The target was an RT0821/Lpp0805 family surface protein from Arenibaculum, possibly a single domain of it.

Target sequence: MAMILRPWCSSMLLCLLVAGCASQAPSDPVAETGPYATLGTREQVLAAAARQQALDSLASGRTLEWRSPDGGAEGKITPTRSFRADGGSYCREFTEEVNAAGRTDRFTDLRCRTDAGRWLRPKA

Starting minibinder sequence: MIKVEKMKLIKTKNGYYLLFPETPYGYLKIKIENLEELEKVAKSFGYTAEKDEDGNEYVFRPRR

Predicted structure:
């Protein structure tokens, strides 16, 4: 009798050398902490897409807003400053607001564009 | 995918918003404070903005 055959917790079936449950240890480290902590996974995808669009295409001083389909979460991204860092990377400062779960979180962040077009926080 | 995604301008009690094509995860919008800036904002996202023949609605097309 197969009691529990769940592929998502398959660390027991693989070499223990590989990190086991890659639960919510996402490739995107920002998703677990900060203002996104109140968001579910789909809302985090939306917020990240909104950030990408705003940083790619929105003039500093304008605000891009996003909203989940059920209205349970919403946010704003406002680029504030753009510059080229010493290493040549293109960087943008921005403010962000997230409203979810009866809470409003606001912060300022800085991200630089990689060769692949992603916007990542620079290394210390 | 061709022409399935359409940006549109909506009028609300709080003014005008430029809506991006909706996704399964939700939607994006930008507040438009005055219509004179609409073409510039749309252009920065890769769209042209034109009024229809009657001057009633804006139509947005992706730039080629």
């Amino acid at each position: 009798m197969a009691m529990i055959l769940r592929p998502w917790c398959s660390s027991m079936l693989l070499c223990l050398l590989v990190a086991g449950c890659a639960s919510q240890a996402p490739s995107d480290p920002v998703a677990e902490t900060g203002p996104y902590a109140t968001l579910g996974t789909r809302e985090q995808v939306l917020a990240a897409a909104a950030r990408q669009q705003a940083l790619d295409s929105l003039a500093s001083g304008r605000t891009l807003e996003w909203r989940s389909p059920d209205g349970g979460a919403e946010g704003k991204i406002t680029p504030t400053r753009s510059f080229r860092a010493d290493g040549g990377s293109y960087c943008r400062e921005f403010t962000e607001e997230v409203n979810a779960a009866g809470r409003t979180d606001r912060f300022t962040d800085l991200r630089c564009r990689t060769d692949a077009g992603r916007w990542l926080r620079p290394k210390a | 995918m061709i022409k399935v995604e359409k940006m549109k301008l909506i009028k609300t009690k709080n003014g005008y918003y430029l809506l991006f094509p909706e996704t399964p995860y939700g939607y994006l919008k930008i507040k438009i404070e005055n219509l004179e800036e609409l073409e510039k904002v749309a252009k920065s996202f890769g769209y042209t903005a034109e009024k229809d023949e009657d001057g009633n609605e804006y139509v947005f097309r992706p730039r080629r």

Every structure and every effect on binding described here was predicted by computation, not measured.

## Variant 1: positions 24 and 27

Binder Pro24, whose loop backbone hydrogen-bonded to target Arg42, was changed to Tyr. Tyr27, a strand residue lying against target Arg67, became Ile. The pair was expected to reduce affinity, and the starting design remained the parent sequence. Tyr24 touched Arg42 without the hydrogen bond, while Ile27 kept only a backbone bond to Arg67. Either loss could have mattered.

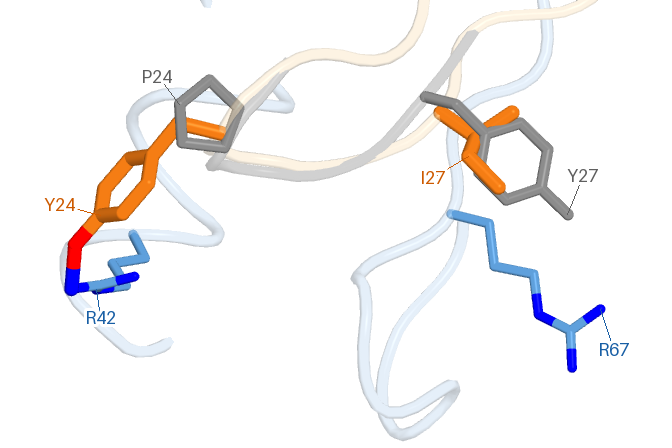
Pro24 to Tyr and Tyr27 to Ile near target Arg42 and Arg67, with old side chains gray, new ones orange and target residues blue. The close-ups each come from a single predicted structure, whose polar contacts are dashed; the text goes by what most predictions agree on, which may be fewer bonds.

## Variant 2: positions 2, 22 and 29

Ile2 to Leu and Glu22 to Leu altered binder residues with no steady target contact. Lys29 to Arg altered one whose backbone paired with target Glu65. These replacements were computed to be favorable and were carried forward. Leu2 reached target Ala49, Leu22 met target Leu46, and Arg29 formed a salt bridge with Glu65. Covering nonpolar helix surface and pairing charges may both have helped.

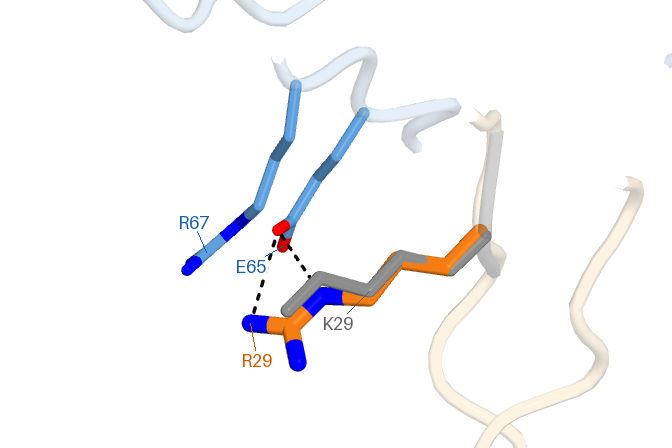
Lys29 to Arg beside target Glu65 and Arg67.

## Variant 3: positions 27, 37 and 45

Tyr27, against target Arg67, became Leu. In the binder's helix, Glu37 to Ala replaced a salt-bridge partner of target Arg62, and Phe45 to Met replaced a ring touching target Ser57 and Leu58. Affinity was expected to fall, so the parent sequence stayed. The salt bridge and the side-chain contact with Arg67 disappeared, and Met45 shifted to target Gln53, leaving several plausible causes.

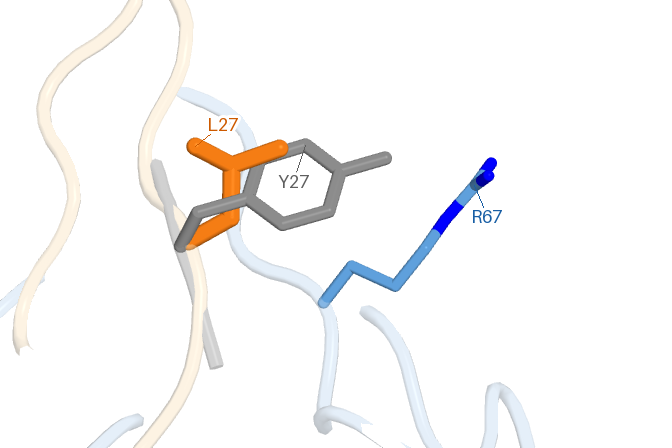
Tyr27 to Leu near target Arg67, with the parent binder laid onto the new pose.

## Variant 4: positions 2 and 4

Near the binder's N-terminus, Leu2 to Glu and Val4 to Ile replaced residues touching target Ala49 and Gln53, respectively. The result was computed to be strongly unfavorable and was discarded. Neither new residue held a steady contact. A carboxylate probably suited the surface around Ala49 poorly, though its effect was not isolated.

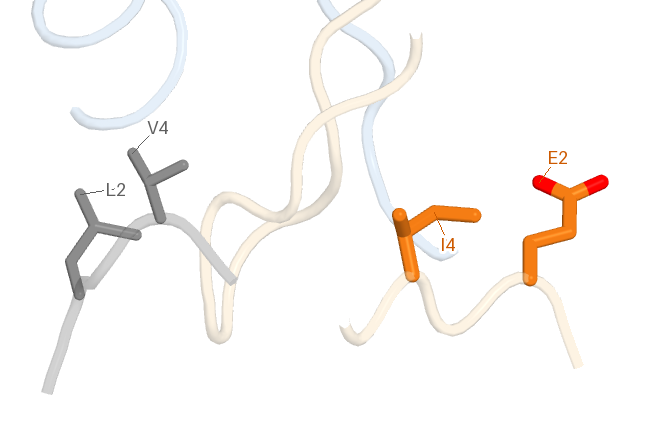
Leu2 to Glu and Val4 to Ile, with the parent binder laid onto the new pose and no target residue close enough to show.

## Variant 5: positions 26, 28 and 45

Gly26, which grazed target Leu46 and Pro69, became Trp. Leu28, nestled among target Ala50, Gln53, Leu64 and Trp66, became Met, and Phe45, beside target Ser57 and Leu58, became His. This set was expected to reduce affinity sharply and was dropped. The binder could not be placed reliably on the target, so crowding by Trp26 is only a guess.

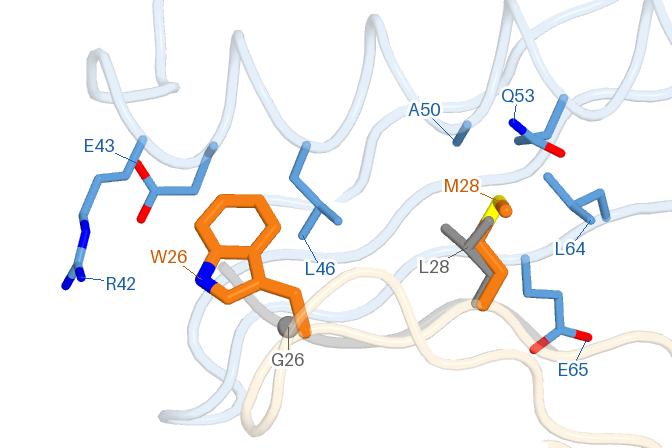
Gly26 to Trp and Leu28 to Met, laid onto the parent pose near target Leu46, Ala50, Gln53 and Leu64.

## Variant 6: positions 29 and 45

Arg29 to Lys changed the binder's salt-bridge partner for target Glu65, and Phe45 to Trp enlarged the ring at target Ser57 and Leu58. The combination was computed to be unfavorable and was not kept. Lys29 preserved the bridge, but Trp45 moved to target Gln53 and Leu64, and binder Val41 lost target Arg62. The larger ring may have unsettled the binder's helix.

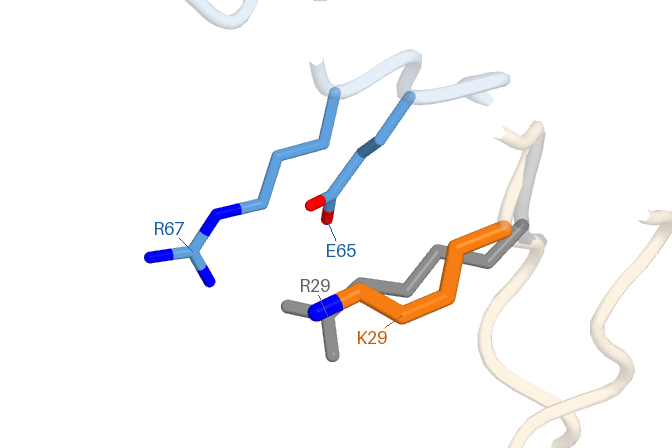
Arg29 to Lys beside target Glu65 and Arg67.

## Variant 7: positions 28 and 64

Leu28 to Gly removed the side chain among target Ala50, Gln53, Leu64 and Trp66, while Arg64 to Gln changed the binder's C-terminus, which had no steady contact. Together they were expected to enhance affinity, giving a new parent sequence. Gly28 hardly met the target, but binder Phe20 now reached Leu64, and Leu22 extended to target Ala49 and Ala50. Removing bulk may have let these neighbors settle closer, outweighing contacts lost by binder Leu2, Val4 and Tyr25.

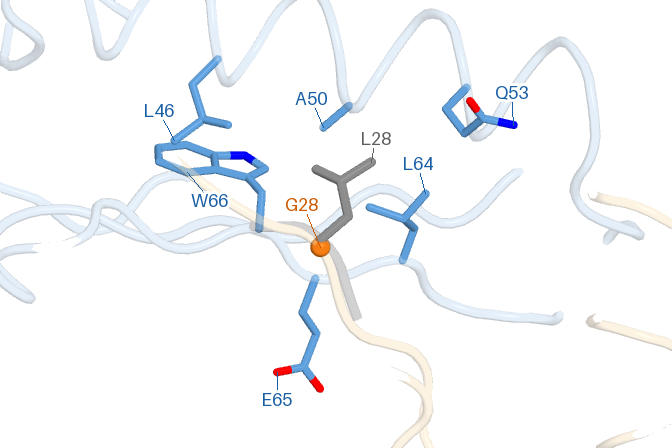
Leu28 to Gly facing target Ala50, Gln53, Leu64 and Trp66.

## Variant 8: positions 27, 29 and 37

Tyr27, along target Arg67, became Trp. Arg29 and Glu37, salt-bridged to target Glu65 and Arg62 respectively, both became Tyr. A large loss of affinity was predicted, and the parent sequence was retained. Trp27 added target Pro69, and Tyr29 hydrogen-bonded to Glu65 and Arg67. Both original bridges vanished, although binder Glu33 paired with Arg62. Binder Ser44 also lost its hydrogen bond to target Ser57, suggesting that the rings disturbed the wider fit.

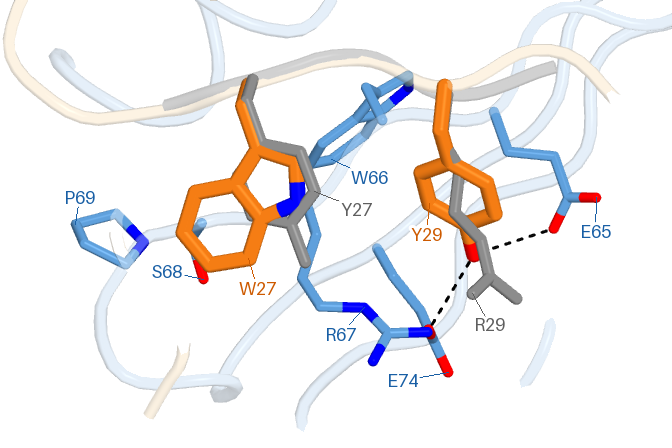
Tyr27 to Trp and Arg29 to Tyr along target Glu65, Trp66, Arg67 and Pro69.

## Variant 9: positions 20, 22 and 25

Phe20 to Tyr altered the contact with target Leu64, and Tyr25 to Trp the one with target Arg42. Leu22, spanning target Leu46, Ala49, Ala50 and Gln53, became Ile. These replacements were computed to be unfavorable and were set aside. Tyr20 left Leu64 to hydrogen-bond with Gln53, which Ile22 no longer reached. Trp25 gained target Val45 and Pro69, apparently too little to compensate.

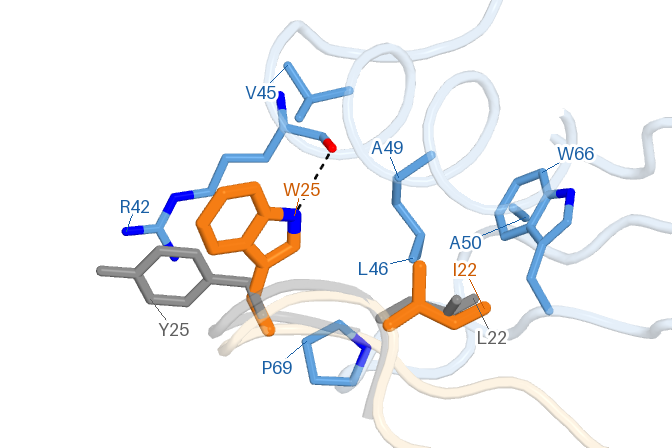
Leu22 to Ile and Tyr25 to Trp near target Arg42, Leu46, Ala50 and Pro69.

## Variant 10: positions 40, 47 and 48

Lys40 to Glu in the binder's helix accompanied Tyr47 to Phe and Thr48 to Lys in the following strand. None of the old residues had a steady target contact. The variant was expected to enhance affinity and became the parent sequence. Only Glu40 engaged the target, joining Glu37 in salt-bridging Arg62, which makes charge complementarity the likeliest explanation. Elsewhere, binder Leu2 and Val4 met target Gln53, while Tyr27 lost its hold on target Arg67.

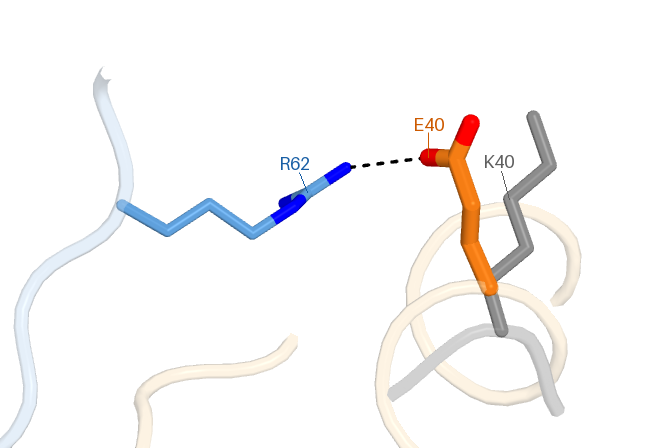
Lys40 to Glu beside target Arg62.

## Variant 11: positions 4, 26 and 40

Val4, touching target Gln53, became His; Gly26, skimming target Leu46, became Val; and Glu40, paired with target Arg62, became Asp. The computed effect was unfavorable, leaving the parent sequence in place. Asp40 kept the bridge, and Val26 met Leu46 and target Pro69. However, His4 disengaged and binder Phe20 left target Leu64, so the added bulk may have displaced useful contacts.

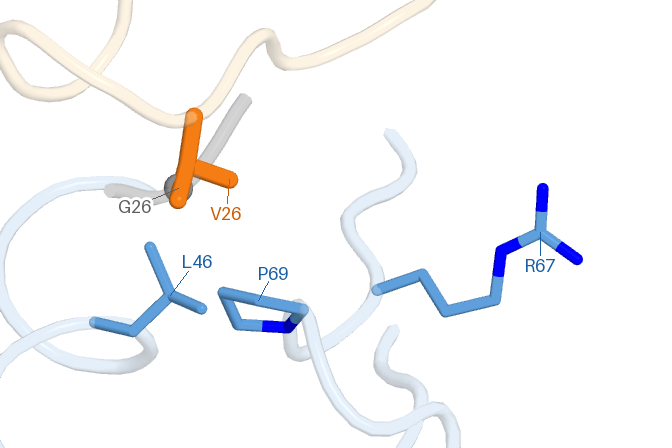
Gly26 to Val near target Leu46, Arg67 and Pro69.

## Variant 12: positions 3, 20 and 27

Lys3 to Arg and Tyr27 to His changed residues that only brushed the target, near Gln53 and Arg67 respectively. Phe20 to Leu changed the partner of target Leu64. Predicted affinity was essentially unchanged, and the parent sequence stood. Arg3 and His27 stayed peripheral, while Leu20 still met Leu64, suggesting that this contact needed nonpolar character more than a ring.

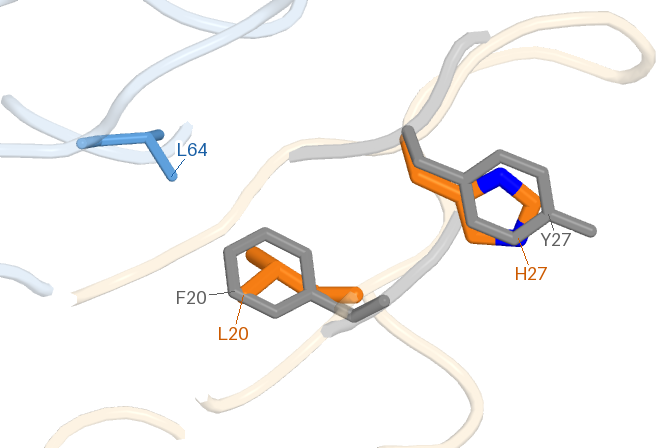
Phe20 to Leu and Tyr27 to His, with target Leu64.

## Variant 13: positions 30 and 45

Ile30, a strand residue against target Leu64, became Thr, and Phe45, against target Ser57 and Leu58, became His. The pair was expected to reduce affinity greatly and was rejected. Thr30 scarcely reached Leu64, and His45 turned to hydrogen-bond with target Gln53. Polar side chains probably left the two target leucines poorly covered.

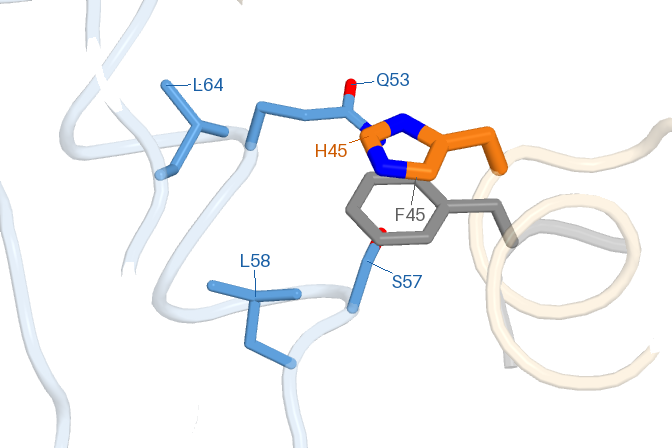
Phe45 to His among target Gln53, Ser57, Leu58 and Leu64.

## Variant 14: positions 4, 23 and 27

Val4 to Ser and Thr23 to Lys replaced residues resting on target Gln53 and Leu46, respectively. Tyr27, only loosely near target Arg67, became Phe. This variant was computed to be unfavorable and went no further. Ser4 and Lys23 gave up those contacts, and binder Leu2 lost its backbone bond to Gln53. Phe27 remained marginal, so a looser hold on the target helix seemed the likelier cause.

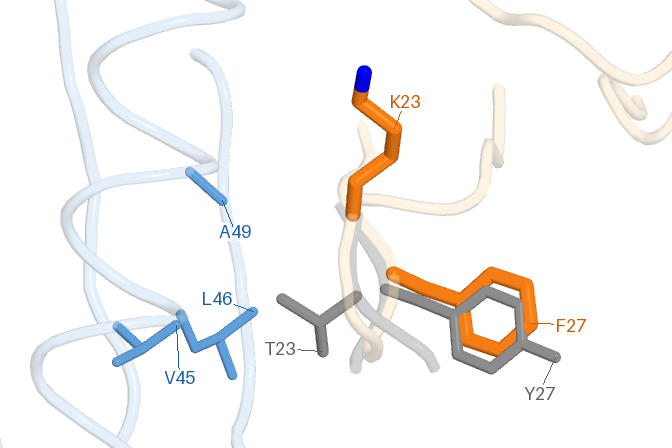
Thr23 to Lys and Tyr27 to Phe, with target Val45, Leu46 and Ala49.

## Variant 15: positions 4, 25 and 29

Val4, at target Gln53, became Ile; Tyr25, against target Arg42 and Pro69, became Asp; and Arg29, bridged to target Glu65, became Tyr. The set was computed to be roughly neutral and was not adopted. Ile4 kept its contact, Asp25 formed a salt bridge with Arg42, and Tyr29 retained the backbone pairing with Glu65. One bridge may have offset the loss of the other.

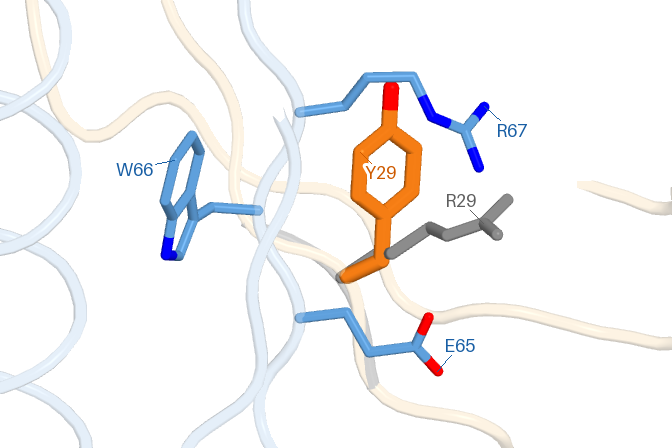
Arg29 to Tyr beside target Glu65, Trp66 and Arg67.

## Variant 16: positions 22, 25 and 41

Leu22, on the target helix from Leu46 to Gln53, became Glu. Tyr25, at target Arg42 and Pro69, became Asp, and Val41, at target Arg62, became Ile. Affinity was expected to drop steeply, so the parent sequence was kept. Ile41 held its contact, but Glu22 disengaged and Asp25 made no bridge this time. With Asp25 tolerated previously, the charge facing a largely nonpolar patch at position 22 was the main suspect.

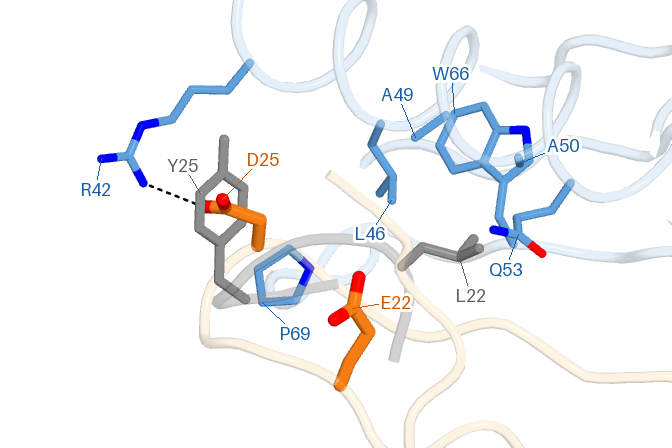
Leu22 to Glu and Tyr25 to Asp near target Arg42, Leu46, Ala50 and Pro69.

## Variant 17: positions 22, 25 and 29

Leu22 to Phe enlarged the side chain on the target helix. Tyr25, touching target Arg42 and Pro69, became Arg, and Arg29, paired with target Glu65, became Lys. These replacements were computed to be highly unfavorable and were abandoned. Phe22 traded target Ala49 for Leu64, Arg25 sat near the like-charged Arg42, and the salt bridges from binder positions 29 and 40 disappeared. Repulsion and excess bulk may both have contributed.

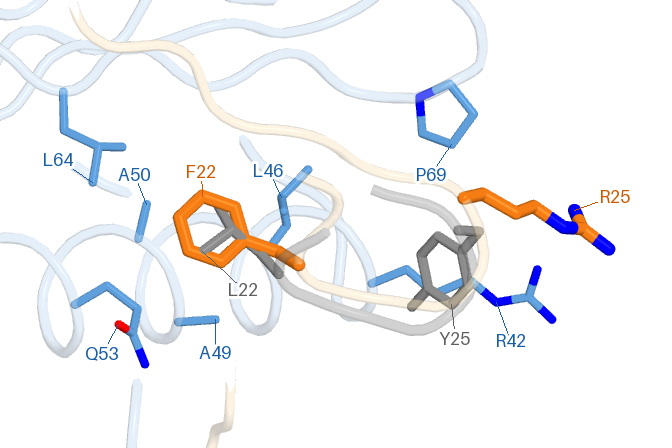
Leu22 to Phe and Tyr25 to Arg near target Arg42, Leu46, Gln53 and Leu64.

## Variant 18: positions 3, 22 and 30

Lys3, faintly touching target Gln53, became His; Leu22, covering the target helix, became Ala; and Ile30, against target Leu64, became Leu. The variant was expected to reduce affinity severely and was not pursued. His3 made no steady contact, and Leu30 switched to target Leu58. Ala22 only grazed the helix, probably being too short to cover it.

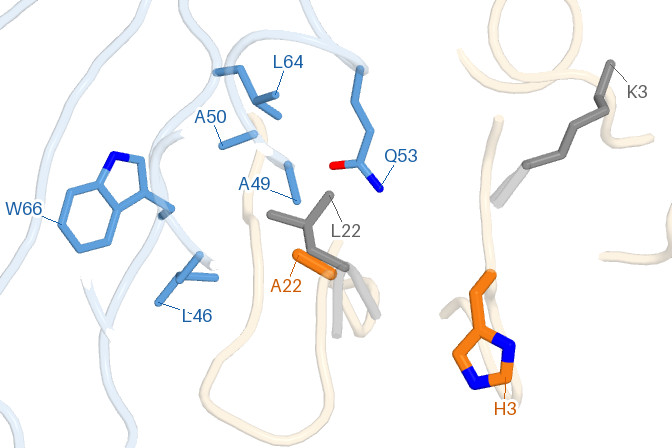
Lys3 to His and Leu22 to Ala near target Leu46, Ala49, Ala50 and Gln53.

## Variant 19: positions 22, 27 and 29

Leu22, on the target helix, became Val; Tyr27, loosely near target Arg67, became Arg; and Arg29, bridged to target Glu65, became Gln. Little change in affinity was predicted, and the parent sequence remained. Val22 preserved the helix contacts, Arg27 bonded to the Arg67 backbone despite their like charges, and Gln29 hydrogen-bonded to Glu65. The salt bridge at position 29 thus appeared replaceable.

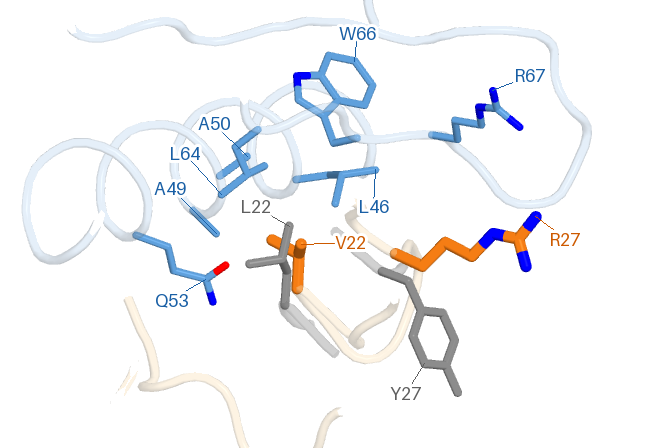
Leu22 to Val and Tyr27 to Arg near target Leu46, Ala50, Gln53 and Arg67.

## What the predictions favor

Variant 10 was the best design overall, with a confidently modeled interface and a far better predicted affinity than the start. It carried Ile2 to Leu, Glu22 to Leu, Leu28 to Gly, Lys29 to Arg, Lys40 to Glu, Tyr47 to Phe, Thr48 to Lys and Arg64 to Gln.

Final sequence: MLKVEKMKLIKTKNGYYLLFPLTPYGYGRIKIENLEELEEVAKSFGFKAEKDEDGNEYVFRPRQ

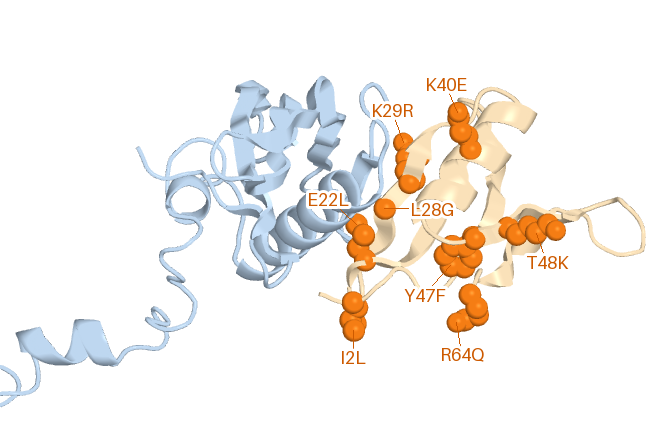
The final complex, with the target pale blue, the binder pale orange and side chains that differ from the start as orange spheres.

Although no replacement was tested alone, the predictions favored nonpolar cover for the target's helix and nearby leucines. Binder position 22 suited Leu or Val against target Leu46, Ala49, Ala50 and Gln53, with Gly28 apparently making room. Target Leu64 was served by binder Ile30 and by Phe or Leu at 20, target Ser57 and Leu58 by binder Phe45, and target Gln53 by Val or Ile at 4.

Around these contacts, the models favored acidic binder residues at 37 and 40 facing target Arg62, and backbone pairing of position 29 with target Glu65, where Arg, Gln or Tyr could serve. They disfavored variants with Glu at 2, Glu, Ala or Phe at 22, added bulk at 26, polar residues at 30 or 45, or a positive charge at 25 beside target Arg42.